The target is a sporulation protein from Bacillaceae.

Target sequence: MKIKNISKLSILILTILLVQACSNSDVDKQSLMSLIKTTNPPPISAIKDPKEERIVLDIQEEVLSNEKIYDVAVIKGKTDVLVAYKVKHIHRFRMKQIKGELKKRLEDQFENVQFTLSSDYKIFLEAVKLQKRTEQDNLSEEEFDEQLKDIIQLSKEQT

Starting minibinder sequence: DLIKILIRLIKRLPKLLKRARRRRERHERFVRNFVSQIRESGDPEERERLISTITRSTKSFAASVKEAIASITKTIIAIALVLILLIDDD

The predicted pose of the binder on its target:
Amino acid sequence: MKIKNISKLSILILTILLVQACSNSDVDKQSLMSLIKTTNPPPISAIKDPKEERIVLDIQEEVLSNEKIYDVAVIKGKTDVLVAYKVKHIHRFRMKQIKGELKKRLEDQFENVQFTLSSDYKIFLEAVKLQKRTEQDNLSEEEFDEQLKDIIQLSKEQT
Amino acid sequence: DLIKILIRLIKRLPKLLKRARRRRERHERFVRNFVSQIRESGDPEERERLISTITRSTKSFAASVKEAIASITKTIIAIALVLILLIDDD
Repeated sequence: MKIKNISKLSILILTILLVQACSNSDVDKQSLMSLIKTTNPPPISAIKDPKEERIVLDIQEEVLSNEKIYDVAVIKGKTDVLVAYKVKHIHRFRMKQIKGELKKRLEDQFENVQFTLSSDYKIFLEAVKLQKRTEQDNLSEEEFDEQLKDIIQLSKEQT
Repeated sequence: DLIKILIRLIKRLPKLLKRARRRRERHERFVRNFVSQIRESGDPEERERLISTITRSTKSFAASVKEAIASITKTIIAIALVLILLIDDD
């Protein structure tokens, strides 16, 4: 009798643990939906400096000055800048032209950095995830720069 | 050597003016585009983020104007000083 009750209790405990695992999955899905809805996230730099803060704001402003673009995530490392942007639906047939025009304007105005431009929604999500990690964690400049380079590498593999 | 310096300064001034004009035009396009997005937004949290973005951008633009004026003024003063030194050298 006691052995059967212990076995039933173990099954009950295991069931409760499985239910909590499913709850965490639902929370993860809701967190992803929140990231998808993020619009015009604040631009960030690996280097915490007022001069760097201005540079990333200027890059964001340059991108958003293009009427065909409605959203951008700007992440700057030491020398790399990821510009992940969303093009208005009506302009999706001109993606290559929009990218080329944007690259030229950014390279003309911002020296000593290497731009990686992406209109890929997956790359935008990865940029927002890195921004959220920076808010929650104290990432070092090297950790931040390394994670940015991983996202940039991912964007090049999809080209 | 003073002549070389004068030529360098004279060539710098149009570059500073062109940069300032491009910066102003960029900000004007951004504001025009972004006000349209704020107007179309129905979500209060999204609208607040958009307003925060334009506020930060406007502060950055104001700082850039101040810096442009300072750079142009310093360049004009430097030109005037070199011209005075050239006159005294003659």

All structures and binding effects described here are computed predictions rather than measurements.

## Design 1

Q: How do R26F, R49N and L50H affect the starting binder, our first reference?

A: The design ranks lower. In the reference, R26 on binder helix 1 forms salt bridges with target D58 and E61 and a hydrogen bond with Q109. On helix 2, R49 grazes target K37 and T39, and L50 rests against target N40. The variant cannot be placed reliably, so its contacts are unknown. Losing a positive charge beside an acidic patch is a plausible cost, though the replacements are not separated.

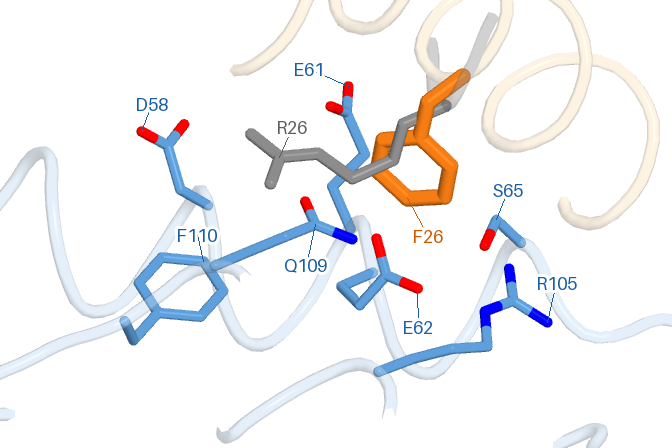
R26F is overlaid on the reference pose near target D58, E61 and E62, with the old side chain gray, the new one orange and target residues blue. Only one of the repeated predictions is pictured each time, with dashes for its possible hydrogen bonds; only those that persist from model to model count as bonds in the text.

## Design 2

Q: What does R49Y do by itself?

A: Predicted affinity falls. Binder R49 only brushes target loop residues K37 and T39, and there is no dependable model of where the tyrosine sits. Such light contacts do not explain the drop.

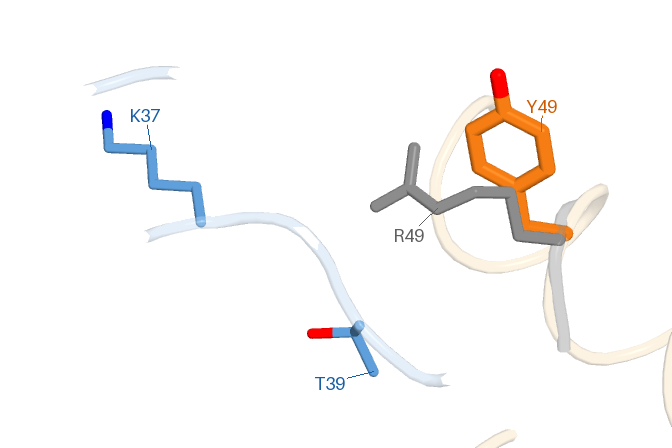
R49Y is laid onto the reference pose beside target K37 and T39.

## Design 3

Q: How does the binder fare with E46S, R49E and E67K, all on helix 2?

A: It comes out behind in the prediction. Binder E46 originally lies against target T39, with R49 nearby, while binder E67 forms a salt bridge with target R54. The new arrangement is uncertain. Lysine at 67 would turn that attraction into repulsion, but the other replacements may also contribute.

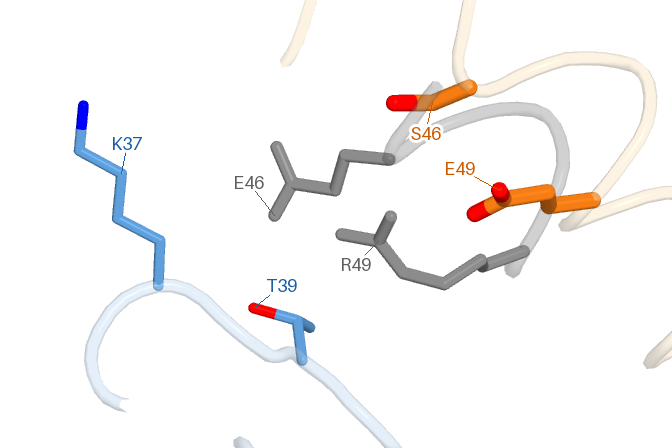
E46S and R49E appear on the reference pose with target K37 and T39.

## Design 4

Q: What follows from Q37W on helix 1, with A63E and E67I on helix 2?

A: The combination underperforms in silico. In the reference, binder Q37 leans on target Y70 and hydrogen-bonds to its backbone, and binder A63 skims target R54. No trustworthy pose emerges for the variant. Isoleucine cannot keep the salt bridge to R54, and the bulky tryptophan may fit poorly, so either could be responsible.

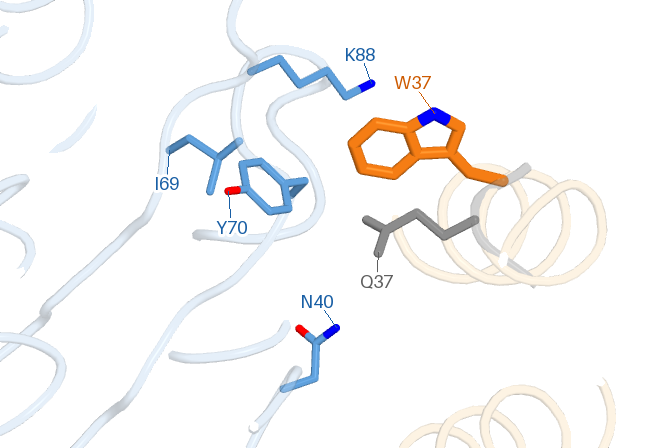
Q37W is superimposed on the reference pose near target N40, I69, Y70 and K88.

## Design 5

Q: What happens with R26Y alone?

A: The design is inferior by the score. Its binding geometry is unresolved, but this time the loss traces to a single position. Tyrosine can pack and hydrogen-bond, yet it cannot reproduce the salt bridges to target D58 and E61. That suggests this acidic surface favors arginine's charge, which also fits R26F in design 1.

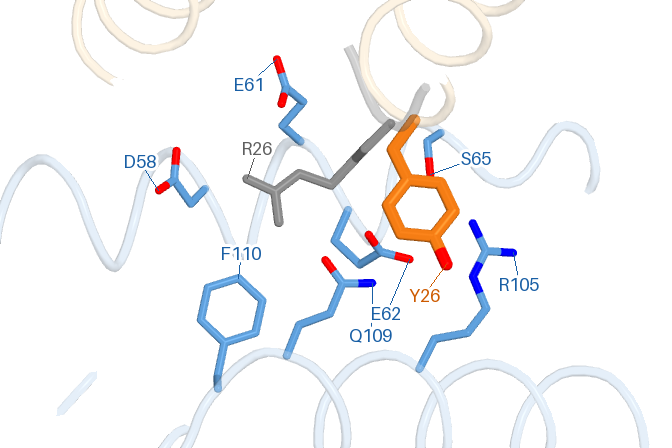
R26Y is set on the reference pose among target D58, E61, E62 and Q109.

## Design 6

Q: How does R56H, on helix 2, compare with the reference?

A: It ranks lower, leaving the starting binder as the reference. Binder R56 lies against target L57, whereas the histidine variant has no reliable placement. The shorter, mostly neutral side chain may lack the reach or charge that suits this site.

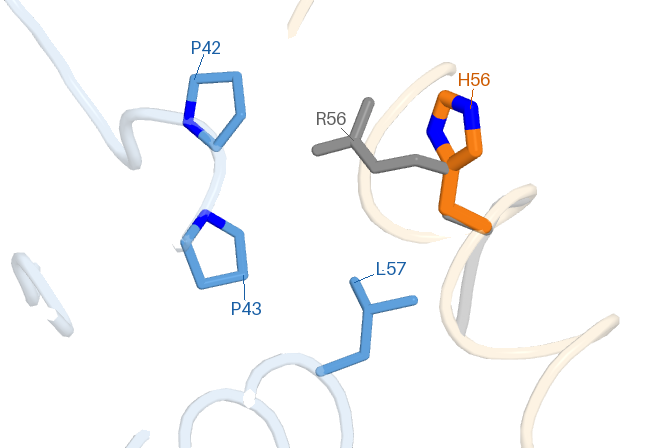
R56H is shown on the reference pose with target P42, P43 and L57.

## Design 7

Q: What is the effect of combining F34Q, R49Y and S57L?

A: Predicted affinity rises sharply, and this design becomes the reference. On helix 1, F34 packed against target N40 and L64, which Q34 only grazes. On helix 2, Y49 now settles against target T38 and T39. Binder position 57 trades serine's hydrogen bond to target E61 for leucine packing against target L57 and E61. The pose shifts, and binder R56 gains hydrogen bonds to target Q60 and the backbone of N40.

Closer packing along helix 2 may explain the gain, but no single replacement can take the credit. Since R49Y alone ranks lower, its effect seems to depend on the changes around it.

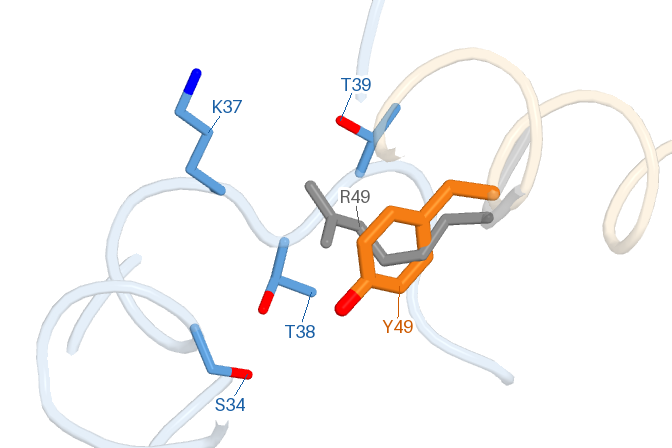
R49Y is shown near target K37, T38 and T39, with the old binder laid onto the new pose.

## Design 8

Q: Where do F30E, Y49R and L57M place the binder against this reference?

A: They put it far behind in the prediction. In the reference, F30 on binder helix 1 covers target E61, L64 and S65, while binder Y49 and L57 supply the packing just described. The variant has no credible pose. Glutamate at 30 could be repelled by target E61, and the other replacements could loosen the fit of helix 2.

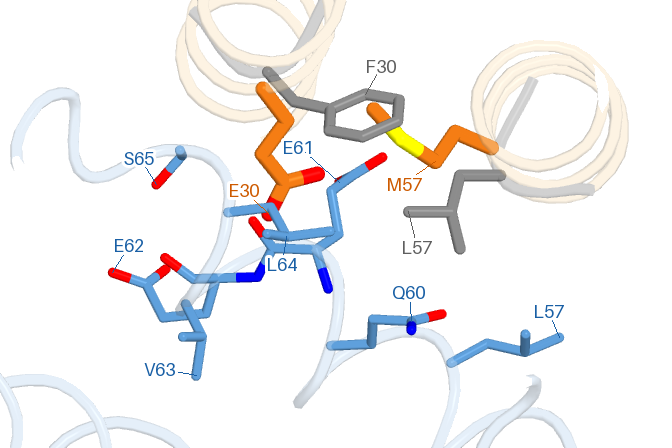
F30E and L57M are overlaid on the reference pose near target L57, E61, L64 and S65.

## Design 9

Q: What comes of V31Y and V35G on helix 1, together with I51Y on helix 2?

A: The design ranks much lower. None of these positions touches the target consistently, before or after, yet the pose moves. Binder R26, H27 and F30 respectively lose a salt bridge, a hydrogen bond and packing with target E61, and binder R23 approaches the like-charged target R54. Binder R22 and R26 do gain packing against target Q109 and S65, respectively. Bulky tyrosines and a helix-weakening glycine may disturb how the binder's helices sit together.

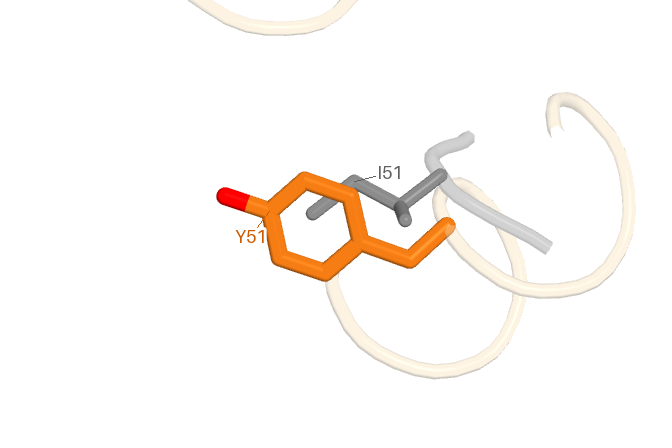
I51Y is shown with the old binder laid onto the new pose and no target residue close enough to draw.

## Design 10

Q: What does S60N, on helix 2, do to the prediction?

A: The design outperforms the reference in silico, and S60N is carried forward. Serine made only glancing contact with target L57 and D58. Asparagine hydrogen-bonds to target R54 and D58 and rests against target L57. The pose shifts, also bringing binder L57 against target Q60. An amide both accepts and donates hydrogen bonds, which likely suits the neighboring arginine and aspartate.

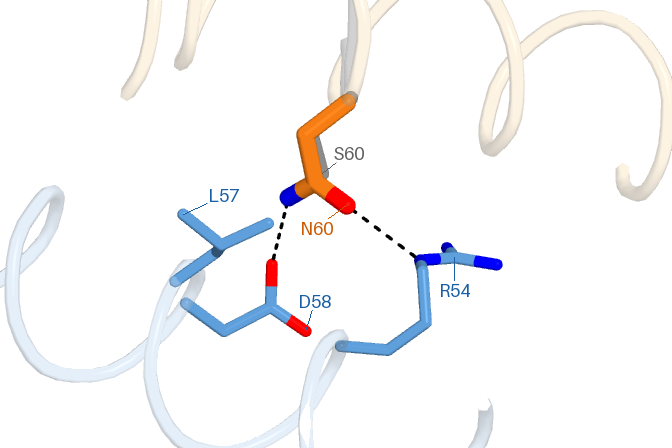
S60N is shown with target R54, L57 and D58.

## Design 11

Q: How do R24T, S64N and A70E perform together?

A: They come out ahead in the prediction, and all three join the reference. Binder S64 hardly reached target R54, whereas N64, one helical turn from N60, hydrogen-bonds to both R54 and D58. Binder positions 24 and 70 make no lasting target contact in either design. S64N is therefore the likeliest contributor, although it is not tested alone.

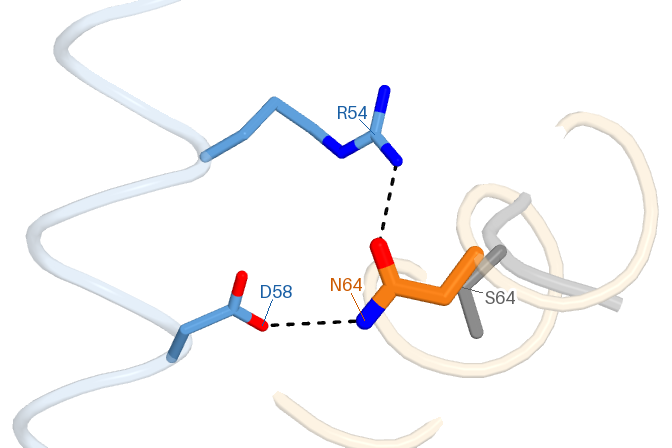
S64N appears beside target R54 and D58.

## Design 12

Q: What results from R22K, F30K and N64S?

A: Predicted affinity falls steeply. Binder R22, on helix 1, only brushes target Q109 in the reference, so the packing of F30 and the hydrogen bonds of N64 seem the likelier losses. The variant's own contacts cannot be assigned. Designs with either charge at 30 now rank far lower, perhaps because charge is unwelcome beside the nonpolar target L64, but both carry other replacements.

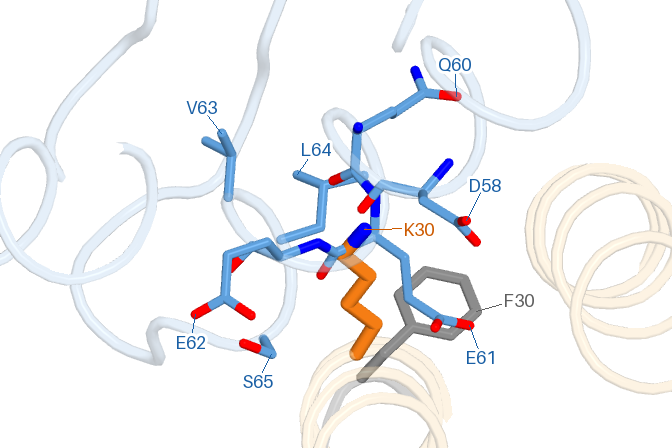
F30K is placed on the reference pose near target E61, L64 and S65.

## Design 13

Q: How does the binder respond to F30A, E48A and Y49H?

A: It ranks about level, and the reference is kept. Binder A30 still meets target L64 and S65 but no longer E61. H49 keeps tyrosine's contact with target T39 and adds a hydrogen bond to its backbone, while position 48 stays off the interface.

Elsewhere, binder R26 loses a salt bridge to target E62. Binder N33 exchanges its backbone hydrogen bond to target S65 and its packing against target E67 for hydrogen bonds to target K88 and the backbones of N66 and I69. Gains may offset losses, so the ring at 30 appears dispensable in this combination.

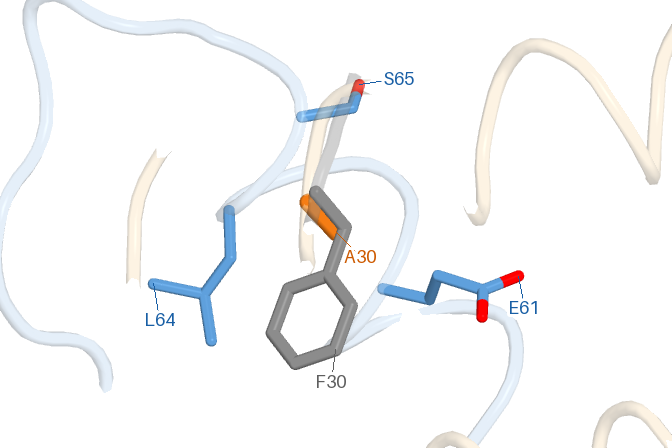
F30A is shown facing target E61, L64 and S65.

## Design 14

Q: What happens when N60Q lengthens a binder side chain by one carbon?

A: The design is inferior by the score, so asparagine stays. The glutamine lies against target R54 and L57, but the hydrogen bonds to R54 and D58 are gone. Both side chains end in an amide, so its placement probably matters: serine seems too short and glutamine too long.

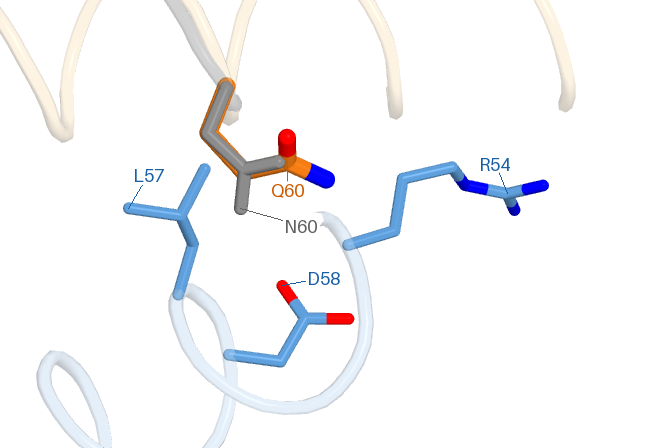
N60Q appears with target R54, L57 and D58.

## Design 15

Q: What does the charge reversal R22E do?

A: Predicted affinity is essentially unchanged, and the replacement is not adopted. Binder R22 has only a faint contact with target Q109, and E22 has no persistent partner on the target. This peripheral position seems to contribute little.

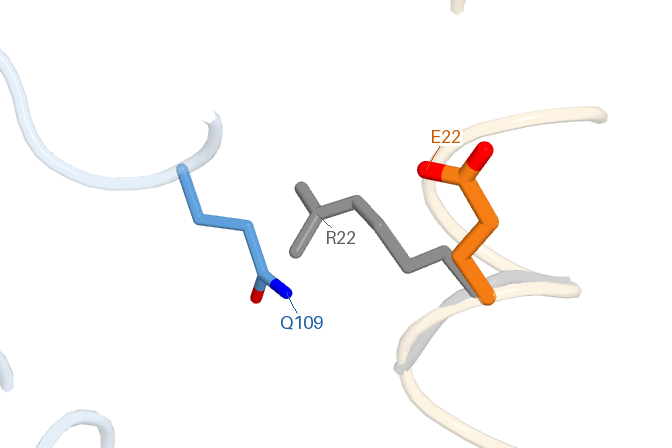
R22E is shown near target Q109.

## What the predictions favor

Design 11 is the best overall and ranks far higher than the start. It carries R24T, F34Q, R49Y, S57L, S60N, S64N and A70E.

Final sequence: DLIKILIRLIKRLPKLLKRARRRTERHERFVRNQVSQIRESGDPEEREYLISTITRLTKNFAANVKEAIESITKTIIAIALVLILLIDDD

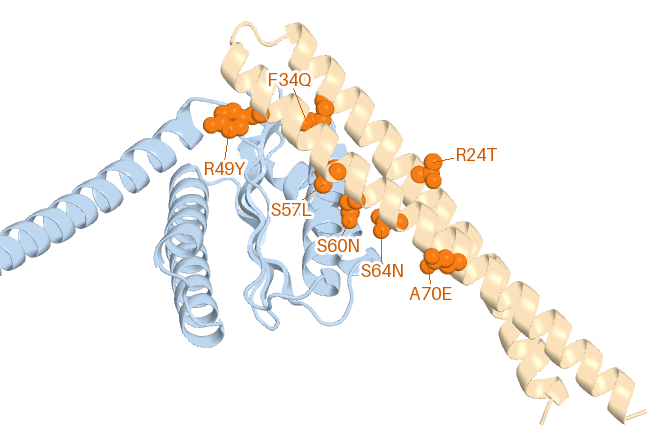
The final complex has the target in pale blue and the binder in pale orange, with side chains that differ from the start as orange spheres.

On binder helix 1, the predictions favor arginine at 26, facing the acidic target residues D58, E61 and E62, with support from binder R23 and H27. Position 30 appears to suit a nonpolar side chain against target L64 and S65.

On helix 2, they favor Y49 and L57, introduced together with Q34, for packing against target T39 and the helix around target L57. Arginine is preferred to histidine at 56, where it reaches target N40 and Q60. Asparagines at 60 and 64 hydrogen-bond to target R54 and D58, with the firmer evidence at 60, and binder E67 adds a salt bridge to R54.

Single replacements argue against tyrosine at 26, histidine at 56, glutamine at 60 and R49Y alone in the starting binder. Combined replacements suggest, less firmly, avoiding a charge at 30, loss of the glutamate at 67, and added bulk or glycine at positions 31, 35 and 51, which may hold the binding helices in place.